Researcher: The surface this minibinder covers is a largely hydrophobic patch of helices, strands and loops on DesR, a transcriptional regulatory protein from Calidithermus.

The target sequence is: MLGSSKGVVQVHCRSSWMRHAIQELTARMELPRTVTLLLDYPVGSALELLPLLEPPVVIATASESPYYLQDLIEHAPAAVLTEPMEAAQLERALRLAASGQTLSLPTIPSDQRLTPRERQVLRLLTRGWSDKEIAQELHIGPKTVSHWVLSLRQKMGAENRAQAILHYWGNPPALL

The starting binder, 69 residues long, is: SIEAAKEAILEEMRESLRAGDRRAVRRLASSYRFLANLNGVPVVVRLVKVDGRWYVVIESAEEARRRAR

A model of the two together, with the target as the first chain:
Amino acid sequence: MLGSSKGVVQVHCRSSWMRHAIQELTARMELPRTVTLLLDYPVGSALELLPLLEPPVVIATASESPYYLQDLIEHAPAAVLTEPMEAAQLERALRLAASGQTLSLPTIPSDQRLTPRERQVLRLLTRGWSDKEIAQELHIGPKTVSHWVLSLRQKMGAENRAQAILHYWGNPPALL
Amino acid sequence: SIEAAKEAILEEMRESLRAGDRRAVRRLASSYRFLANLNGVPVVVRLVKVDGRWYVVIESAEEARRRAR
């Protein structure tokens, strides 16, 4: 008469083909608690969904950008898996998360760490916002924004604004 | 199944390429690569231009390394 305490994998992904394939793959797993598997395909979709999801969350991402990964890590996921990953690695991460274990997160080299404010500015840049628009949104002077943009570009090794945006996502296809 | 999803994604990549939607191709290539990695057969998805037309080419990661040498 007691309800089952067994958990399942709840898969979140904007790609329907990928979501269905992974739902099939993980449907047979029996876990001590429910785990959210968040598939960051396309890159950036995980960041939009994370505030809405119940922990524990395991994230699989196509990005290797230390800047984007820092934003993911800040949401305290149970794991962040980067490519390449095989089914066994994915399943192992899900079992560990479901057991309440602390998993290793990607290590961000100190010279690639940006402050939360710097990453906030960078995210607005990726939306195509001008320095003026960023200044208005953050309630600071436009010259202050220009200084922050120059500073974060220098930290990222980005020669221009477009390159900083590409570095944030971490995976510009060679063909585009 | 994973293989069925890969086949569907590849067809959608080809259609998107014919339509000139390079952003869709990029997103779909990422998904294809993820599924291939799960099956232990990592791939590279390339666009190749032959006689003015673009084609999607799927190579194993091993084949891509040999080509680059």

How do they meet?

Modeller: The binder's first helix lies against target Trp17, while its second crosses target Met18, Ile22, Tyr41 and the loop from Glu83 to Glu86. All structures and outcomes here are computed predictions, untested by experiment. Each step is compared with the reference, the best design so far.

Researcher: What comes of swapping binder Ala8 to Gly?

Modeller: Ala8, in the first helix, rests on target Trp17. Predicted affinity is about the same, so the reference stays. Glycine only grazes the ring, suggesting that the methyl group contributes little.

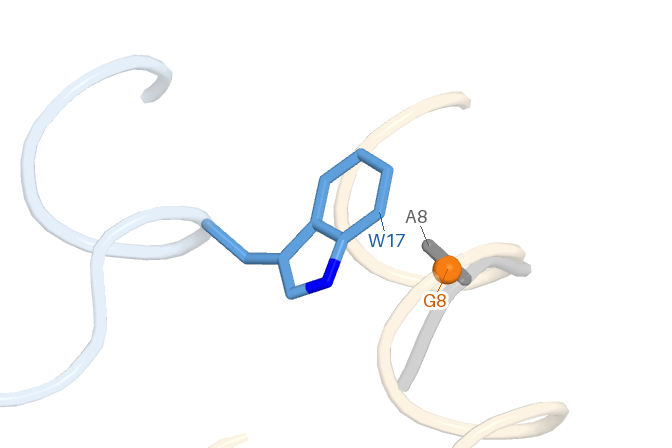
Ala8 to Gly beside target Trp17, with the old side chain gray, the new orange and target residues blue. Here and below, any dashes link polar atoms that lie close in one sampled model; the description keeps to bonds found in a majority of the models.

Researcher: And Arg22 to Leu together with Leu47 to Ile?

Modeller: Arg22 in the second helix and Leu47 in the first strand both brush target Leu175. The pair leaves predicted binding essentially unchanged and is not kept. Neither replacement holds a steady contact, so those light touches seem dispensable.

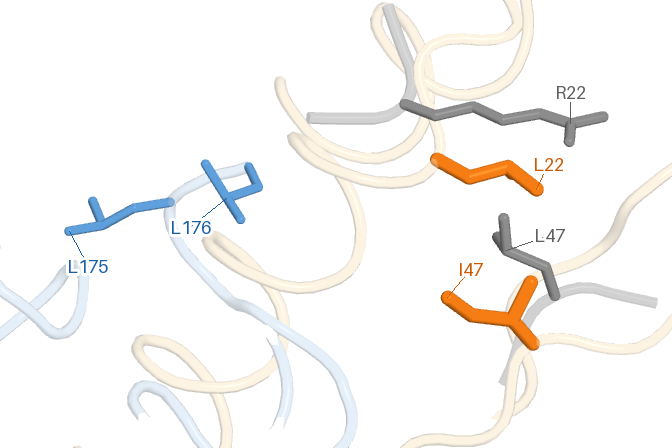
Arg22 to Leu and Leu47 to Ile near target Leu175 and Leu176.

Researcher: What about Ser30 to Arg with Val50 to Arg?

Modeller: Ser30, in the second helix, lightly touches target Tyr41, Ala62 and Glu83; Val50, in the first strand, has no stable target partner. Predicted affinity falls sharply, and no reliable pose emerges. Arginine might crowd the interface at 30 or disturb the fold at 50, but the effects cannot be separated.

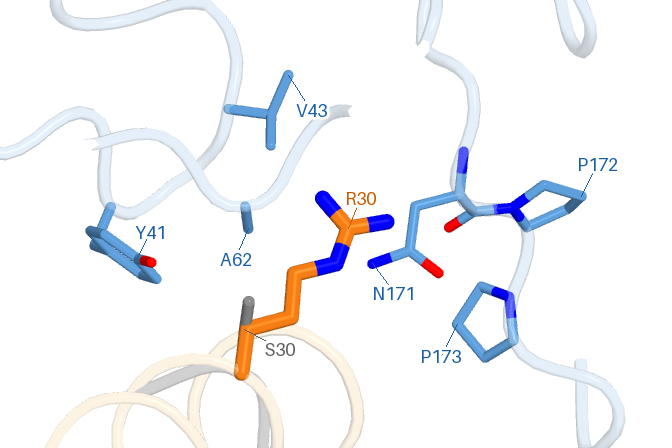
Ser30 to Arg, overlaid on the reference pose, near target Tyr41, Ala62 and Pro172.

Researcher: How does Phe34 to Tyr fare?

Modeller: Phe34 reaches from the second helix into target Met18, Ile22, Tyr41 and Met85. The swap is predicted to weaken binding greatly, leaving the binder's placement uncertain. Tyrosine adds only a hydroxyl, so this greasy pocket probably lacks the room or a hydrogen-bond partner for it.

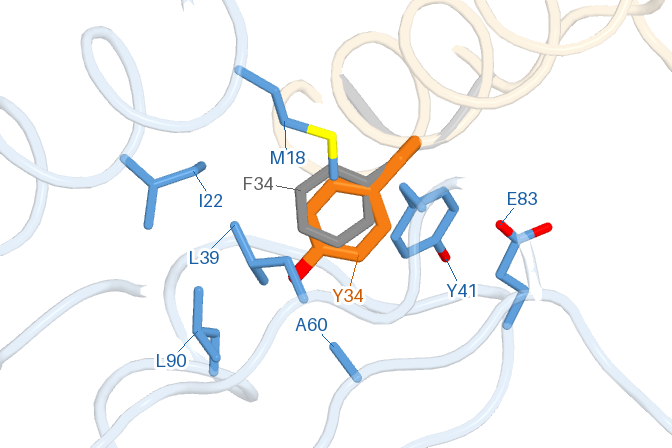
Phe34 to Tyr among target Met18, Ile22, Leu39 and Tyr41.

Researcher: And Arg26 to Leu?

Modeller: Arg26, in the second helix, leans on target Pro173. The variant is about level by the score and is not adopted. Leucine keeps that contact and adds target Leu175, so the charge appears unnecessary.

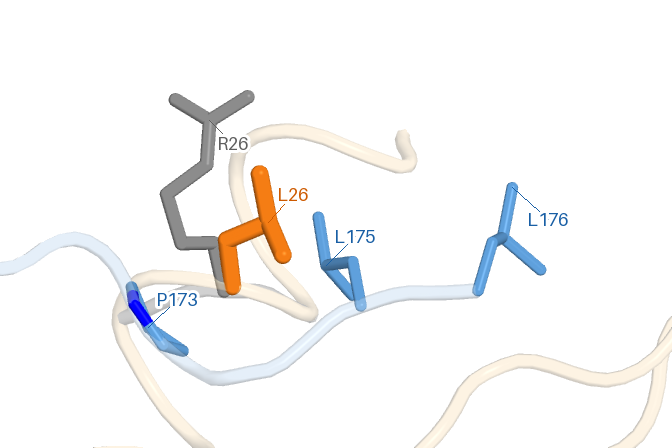
Arg26 to Leu beside target Pro173, Leu175 and Leu176.

Researcher: What happens with Ser1 to Phe plus Gly40 to Trp?

Modeller: Both lie in loops: Ser1 hydrogen-bonds through its backbone to target Glu24, and Gly40 skims target Glu86. Predicted affinity is far lower, with no dependable pose. Tryptophan may not fit a turn that suits glycine, though either swap could be responsible.

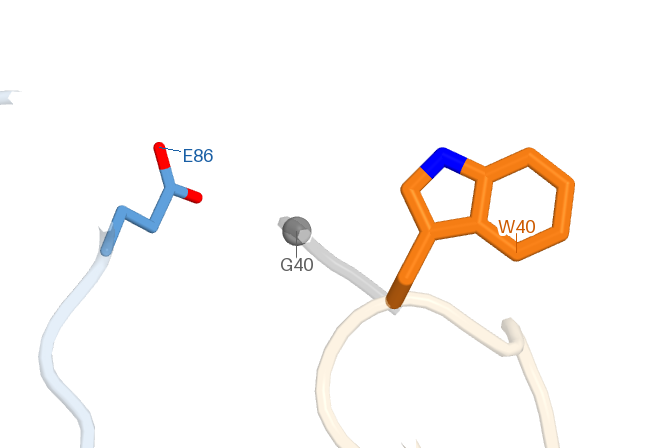
Gly40 to Trp, overlaid on the reference pose, beside target Glu86.

Researcher: What does Leu38 to Val do?

Modeller: Leu38, in the second helix, nestles against target Met85 and Glu86 and shares backbone hydrogen bonds with target Met85 and Ala87. This step is predicted to impair binding severely, and the binder cannot be placed with confidence. Valine is shorter and branches near the backbone, which may spoil both the packing and the helix geometry behind those bonds.

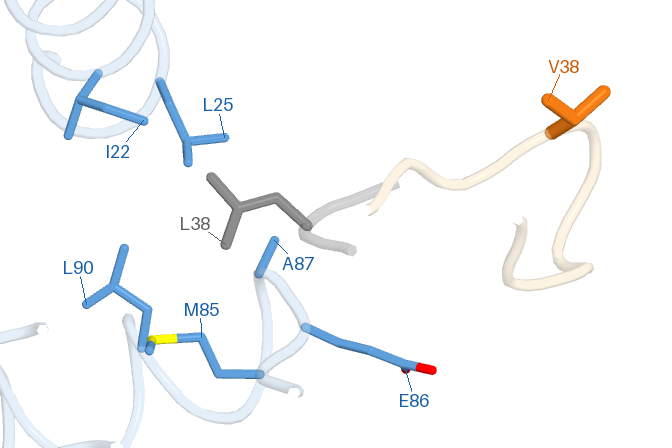
Leu38 to Val, overlaid on the reference pose, near target Met85, Glu86 and Ala87.

Researcher: How about Ser30 to Asn with Val45 to Ile?

Modeller: Ser30 has only its glancing contacts with target Tyr41, Ala62 and Glu83, and Val45, in the first strand, has no steady ones. Predicted affinity rises, and this becomes the reference. Asn30 hydrogen-bonds to the backbone of target Ala174, and Ile45 pairs backbone to backbone with target Leu176. Binder Ala29 also meets target Ala174 and binder Arg33 bonds to the backbone of target Pro172, while binder Arg26 leaves target Pro173. A firmer hold on the target's tail may explain the gain, but neither swap can be credited alone.

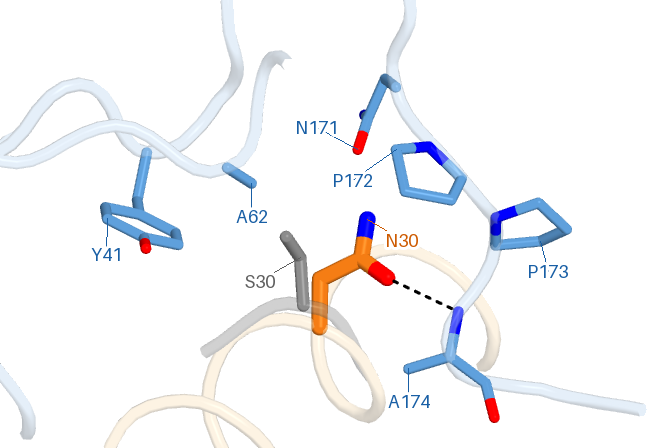
Ser30 to Asn near target Tyr41, Ala62 and Ala174.

Researcher: And Phe34 to Gly?

Modeller: The ring sits among target Met18, Ile22, Tyr41 and Met85. Without it, the design is far inferior by the score and has no trustworthy pose. Glycine presumably empties the pocket and loosens the helix.

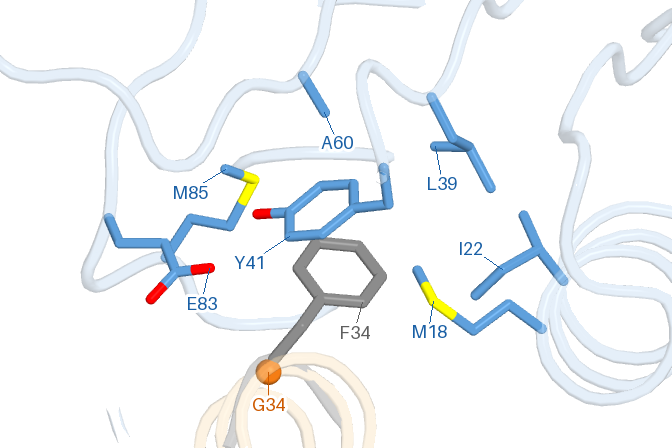
Phe34 to Gly, overlaid on the reference pose, among target Met18, Ile22, Tyr41 and Met85.

Researcher: What if Ala29 to Ile accompanies Leu38 to Val?

Modeller: Ala29, in the second helix, touches target Ala174 and Leu175, while Leu38 holds target Met85 through Ala87. Together the swaps are predicted to weaken binding greatly. Ile29 has no lasting contact, and Val38 trades leucine's packing and backbone bonds for target Leu25. Some packing appears elsewhere, but binder Asn30 and Arg33 lose their bonds to the target's tail. Since Val38 is damaging alone, it may account for much of this.

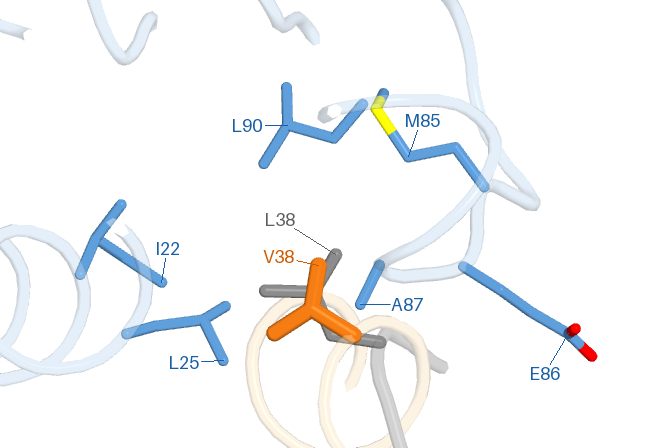
Leu38 to Val near target Leu25, Met85, Glu86 and Ala87.

Researcher: What follows from Arg27 to Asp?

Modeller: Arg27, in the second helix, touches target Pro42 in the starting design but has no steady partner in the reference. The swap is predicted to strengthen binding and is carried forward. Asp27 settles against target Pro42, binder Ile9 gains target Met18, and binder Asn30 gains target Tyr41 and Ala62. The tail bonds to target Ala174 and Pro172 go, as does binder Ala29's contact with Ala174. The shorter, oppositely charged side chain may let the helix seat better on the central patch.

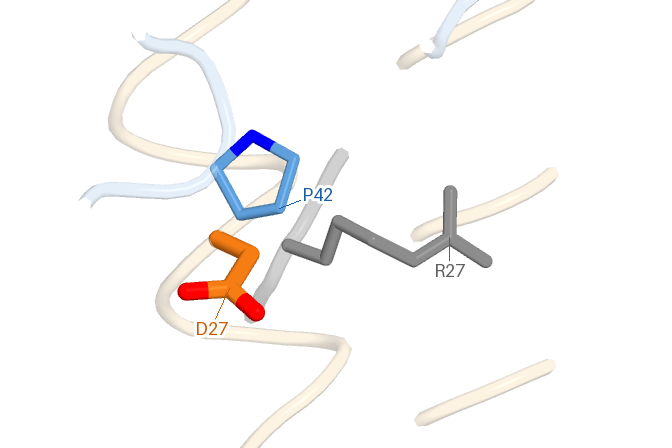
Arg27 to Asp beside target Pro42.

Researcher: And Leu35 to Arg?

Modeller: Leu35, in the second helix, lies against target Met18. Predicted affinity falls steeply, with no convincing pose. Burying a charge in this nonpolar spot is probably costly.

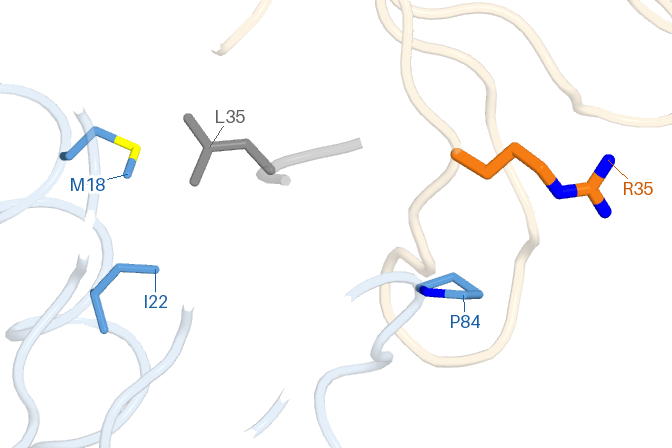
Leu35 to Arg, overlaid on the reference pose, near target Met18, Ile22 and Pro84.

Researcher: How does Ile9 to Tyr compare?

Modeller: Ile9 contacts target Met18 from the first helix. Predicted affinity is lower with tyrosine, which meets target Trp17 as the pose shifts. New contacts include a hydrogen bond from binder Glu12 to target Trp17, but binder Arg33 loses its salt bridge to target Glu83, and binder Leu35 leaves target Met18. The larger ring seems to push the binder out of its better seating.

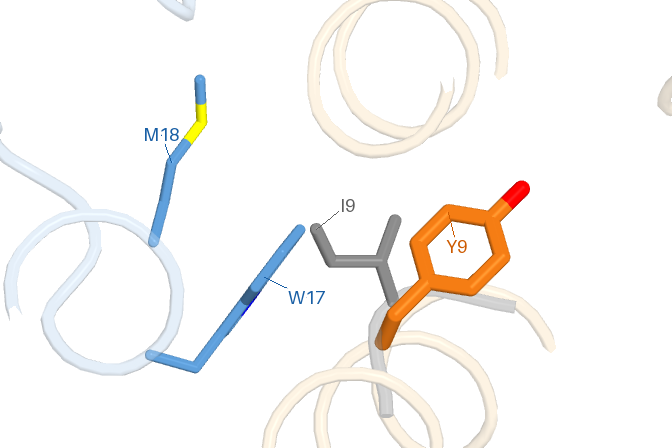
Ile9 to Tyr beside target Trp17 and Met18.

Researcher: What about Glu11 to Ala?

Modeller: Glu11, in the first helix, makes no persistent target contact. Predicted affinity hardly moves, and the reference stands. Alanine makes none either, which probably explains the indifference.

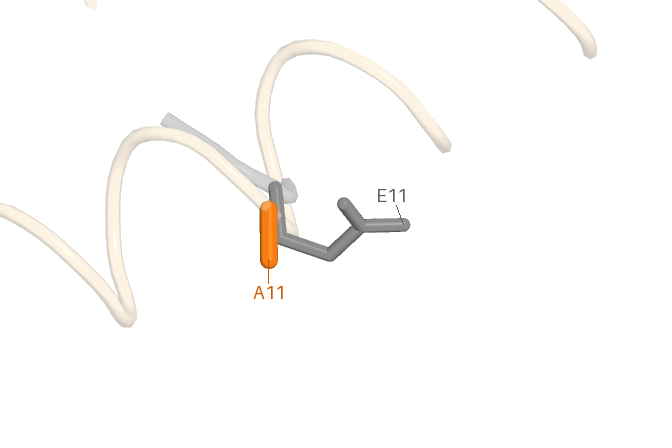
Glu11 to Ala, with no target residue close enough to draw.

Researcher: And Ser31 to Asp?

Modeller: Ser31, in the second helix, touches target Met18. The two designs are comparable by the score, so serine stays. Aspartate retains that contact. Binder Glu12 gains a hydrogen bond to target Trp17, perhaps offsetting binder Ile9 and Phe34 losing target Met18 and Leu39, respectively.

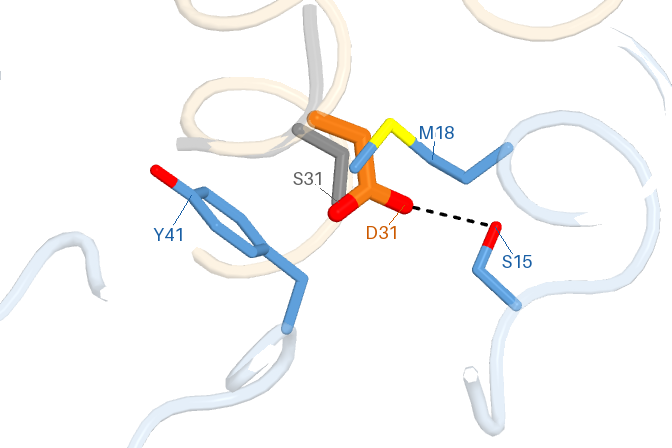
Ser31 to Asp near target Ser15, Met18 and Tyr41.

Researcher: What comes of Leu28 to Asn with Val56 to Ile?

Modeller: Neither Leu28, in the second helix, nor Val56, in the second strand, consistently touches the target. The pair is predicted to impair binding heavily, and no reliable pose is found. Interface contacts do not explain this; the binder's own core may be disturbed.

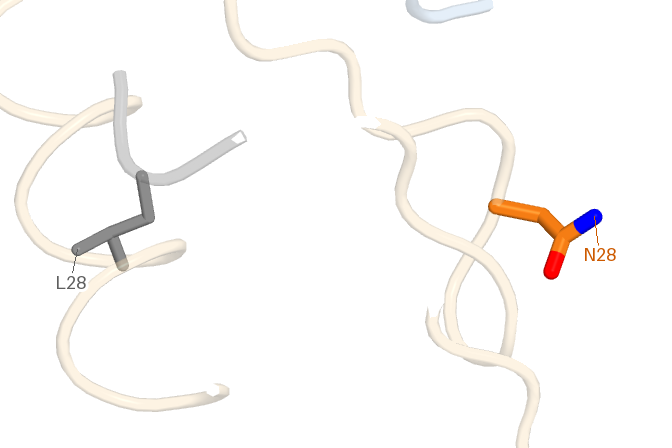
Leu28 to Asn, overlaid on the reference pose, with no target residue close enough to draw.

Researcher: And Leu35 to Pro?

Modeller: This replaces the leucine resting on target Met18. Predicted affinity is much lower, and the pose is uncertain. Proline lacks the backbone hydrogen a helix needs and probably distorts it right beside binder Phe34.

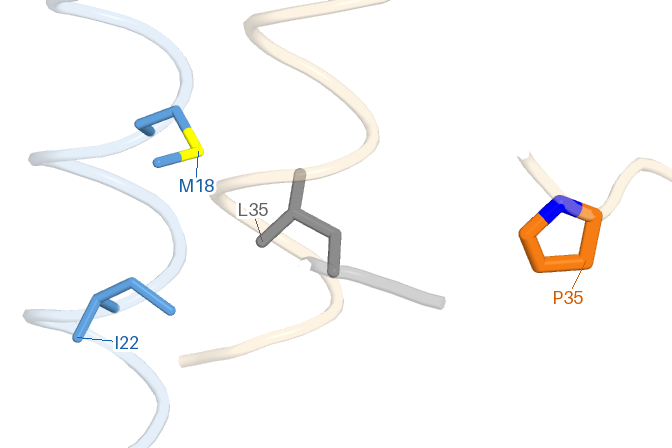
Leu35 to Pro, overlaid on the reference pose, near target Met18 and Ile22.

Researcher: Which design is best overall?

Modeller: The one carrying Ser30 to Asn, Val45 to Ile and Arg27 to Asp. It is far superior to the start by the score, and its interface is confidently predicted.

Its sequence is: SIEAAKEAILEEMRESLRAGDRRAVRDLANSYRFLANLNGVPVVIRLVKVDGRWYVVIESAEEARRRAR

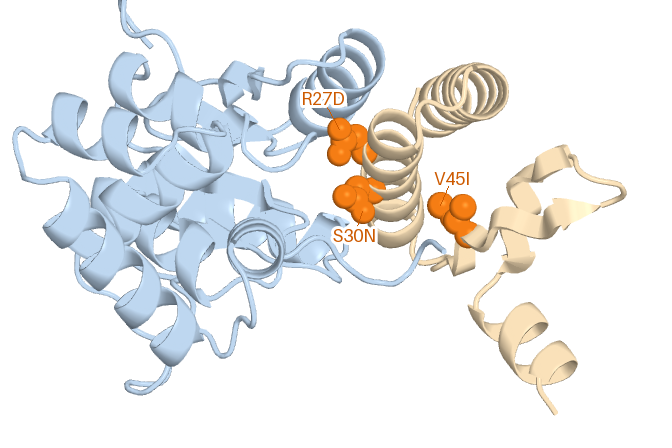
The whole final complex, with the target pale blue, the binder pale orange and side chains that differ from the start as orange spheres.

Researcher: So what does this target want from a binder?

Modeller: The predictions favor an intact second helix with a hydrophobic face: Phe34 in the pocket around target Met18, Ile22 and Tyr41, Leu35 on target Met18, and Leu38 against target Met85 and Glu86, backbone-bonded to target Ala87. At binder position 9, isoleucine is preferred to tyrosine.

Around that center they favor compact polar residues, with Asp27 on target Pro42 and Asn30, which arrives together with Ile45, now hydrogen-bonded to target Asn171. Binder Arg33 supplies a salt bridge to target Glu83. Binder positions 8, 11, 22, 26, 31 and 47 tolerate the swaps tried.

The predictions argue against adding a hydroxyl or removing the ring at 34, arginine or proline at 35, and valine at 38. Less certainly, because those swaps come in pairs, they warn against arginine at 30 or 50, bulky aromatics at 1 or 40, and changing Leu28 and Val56 together.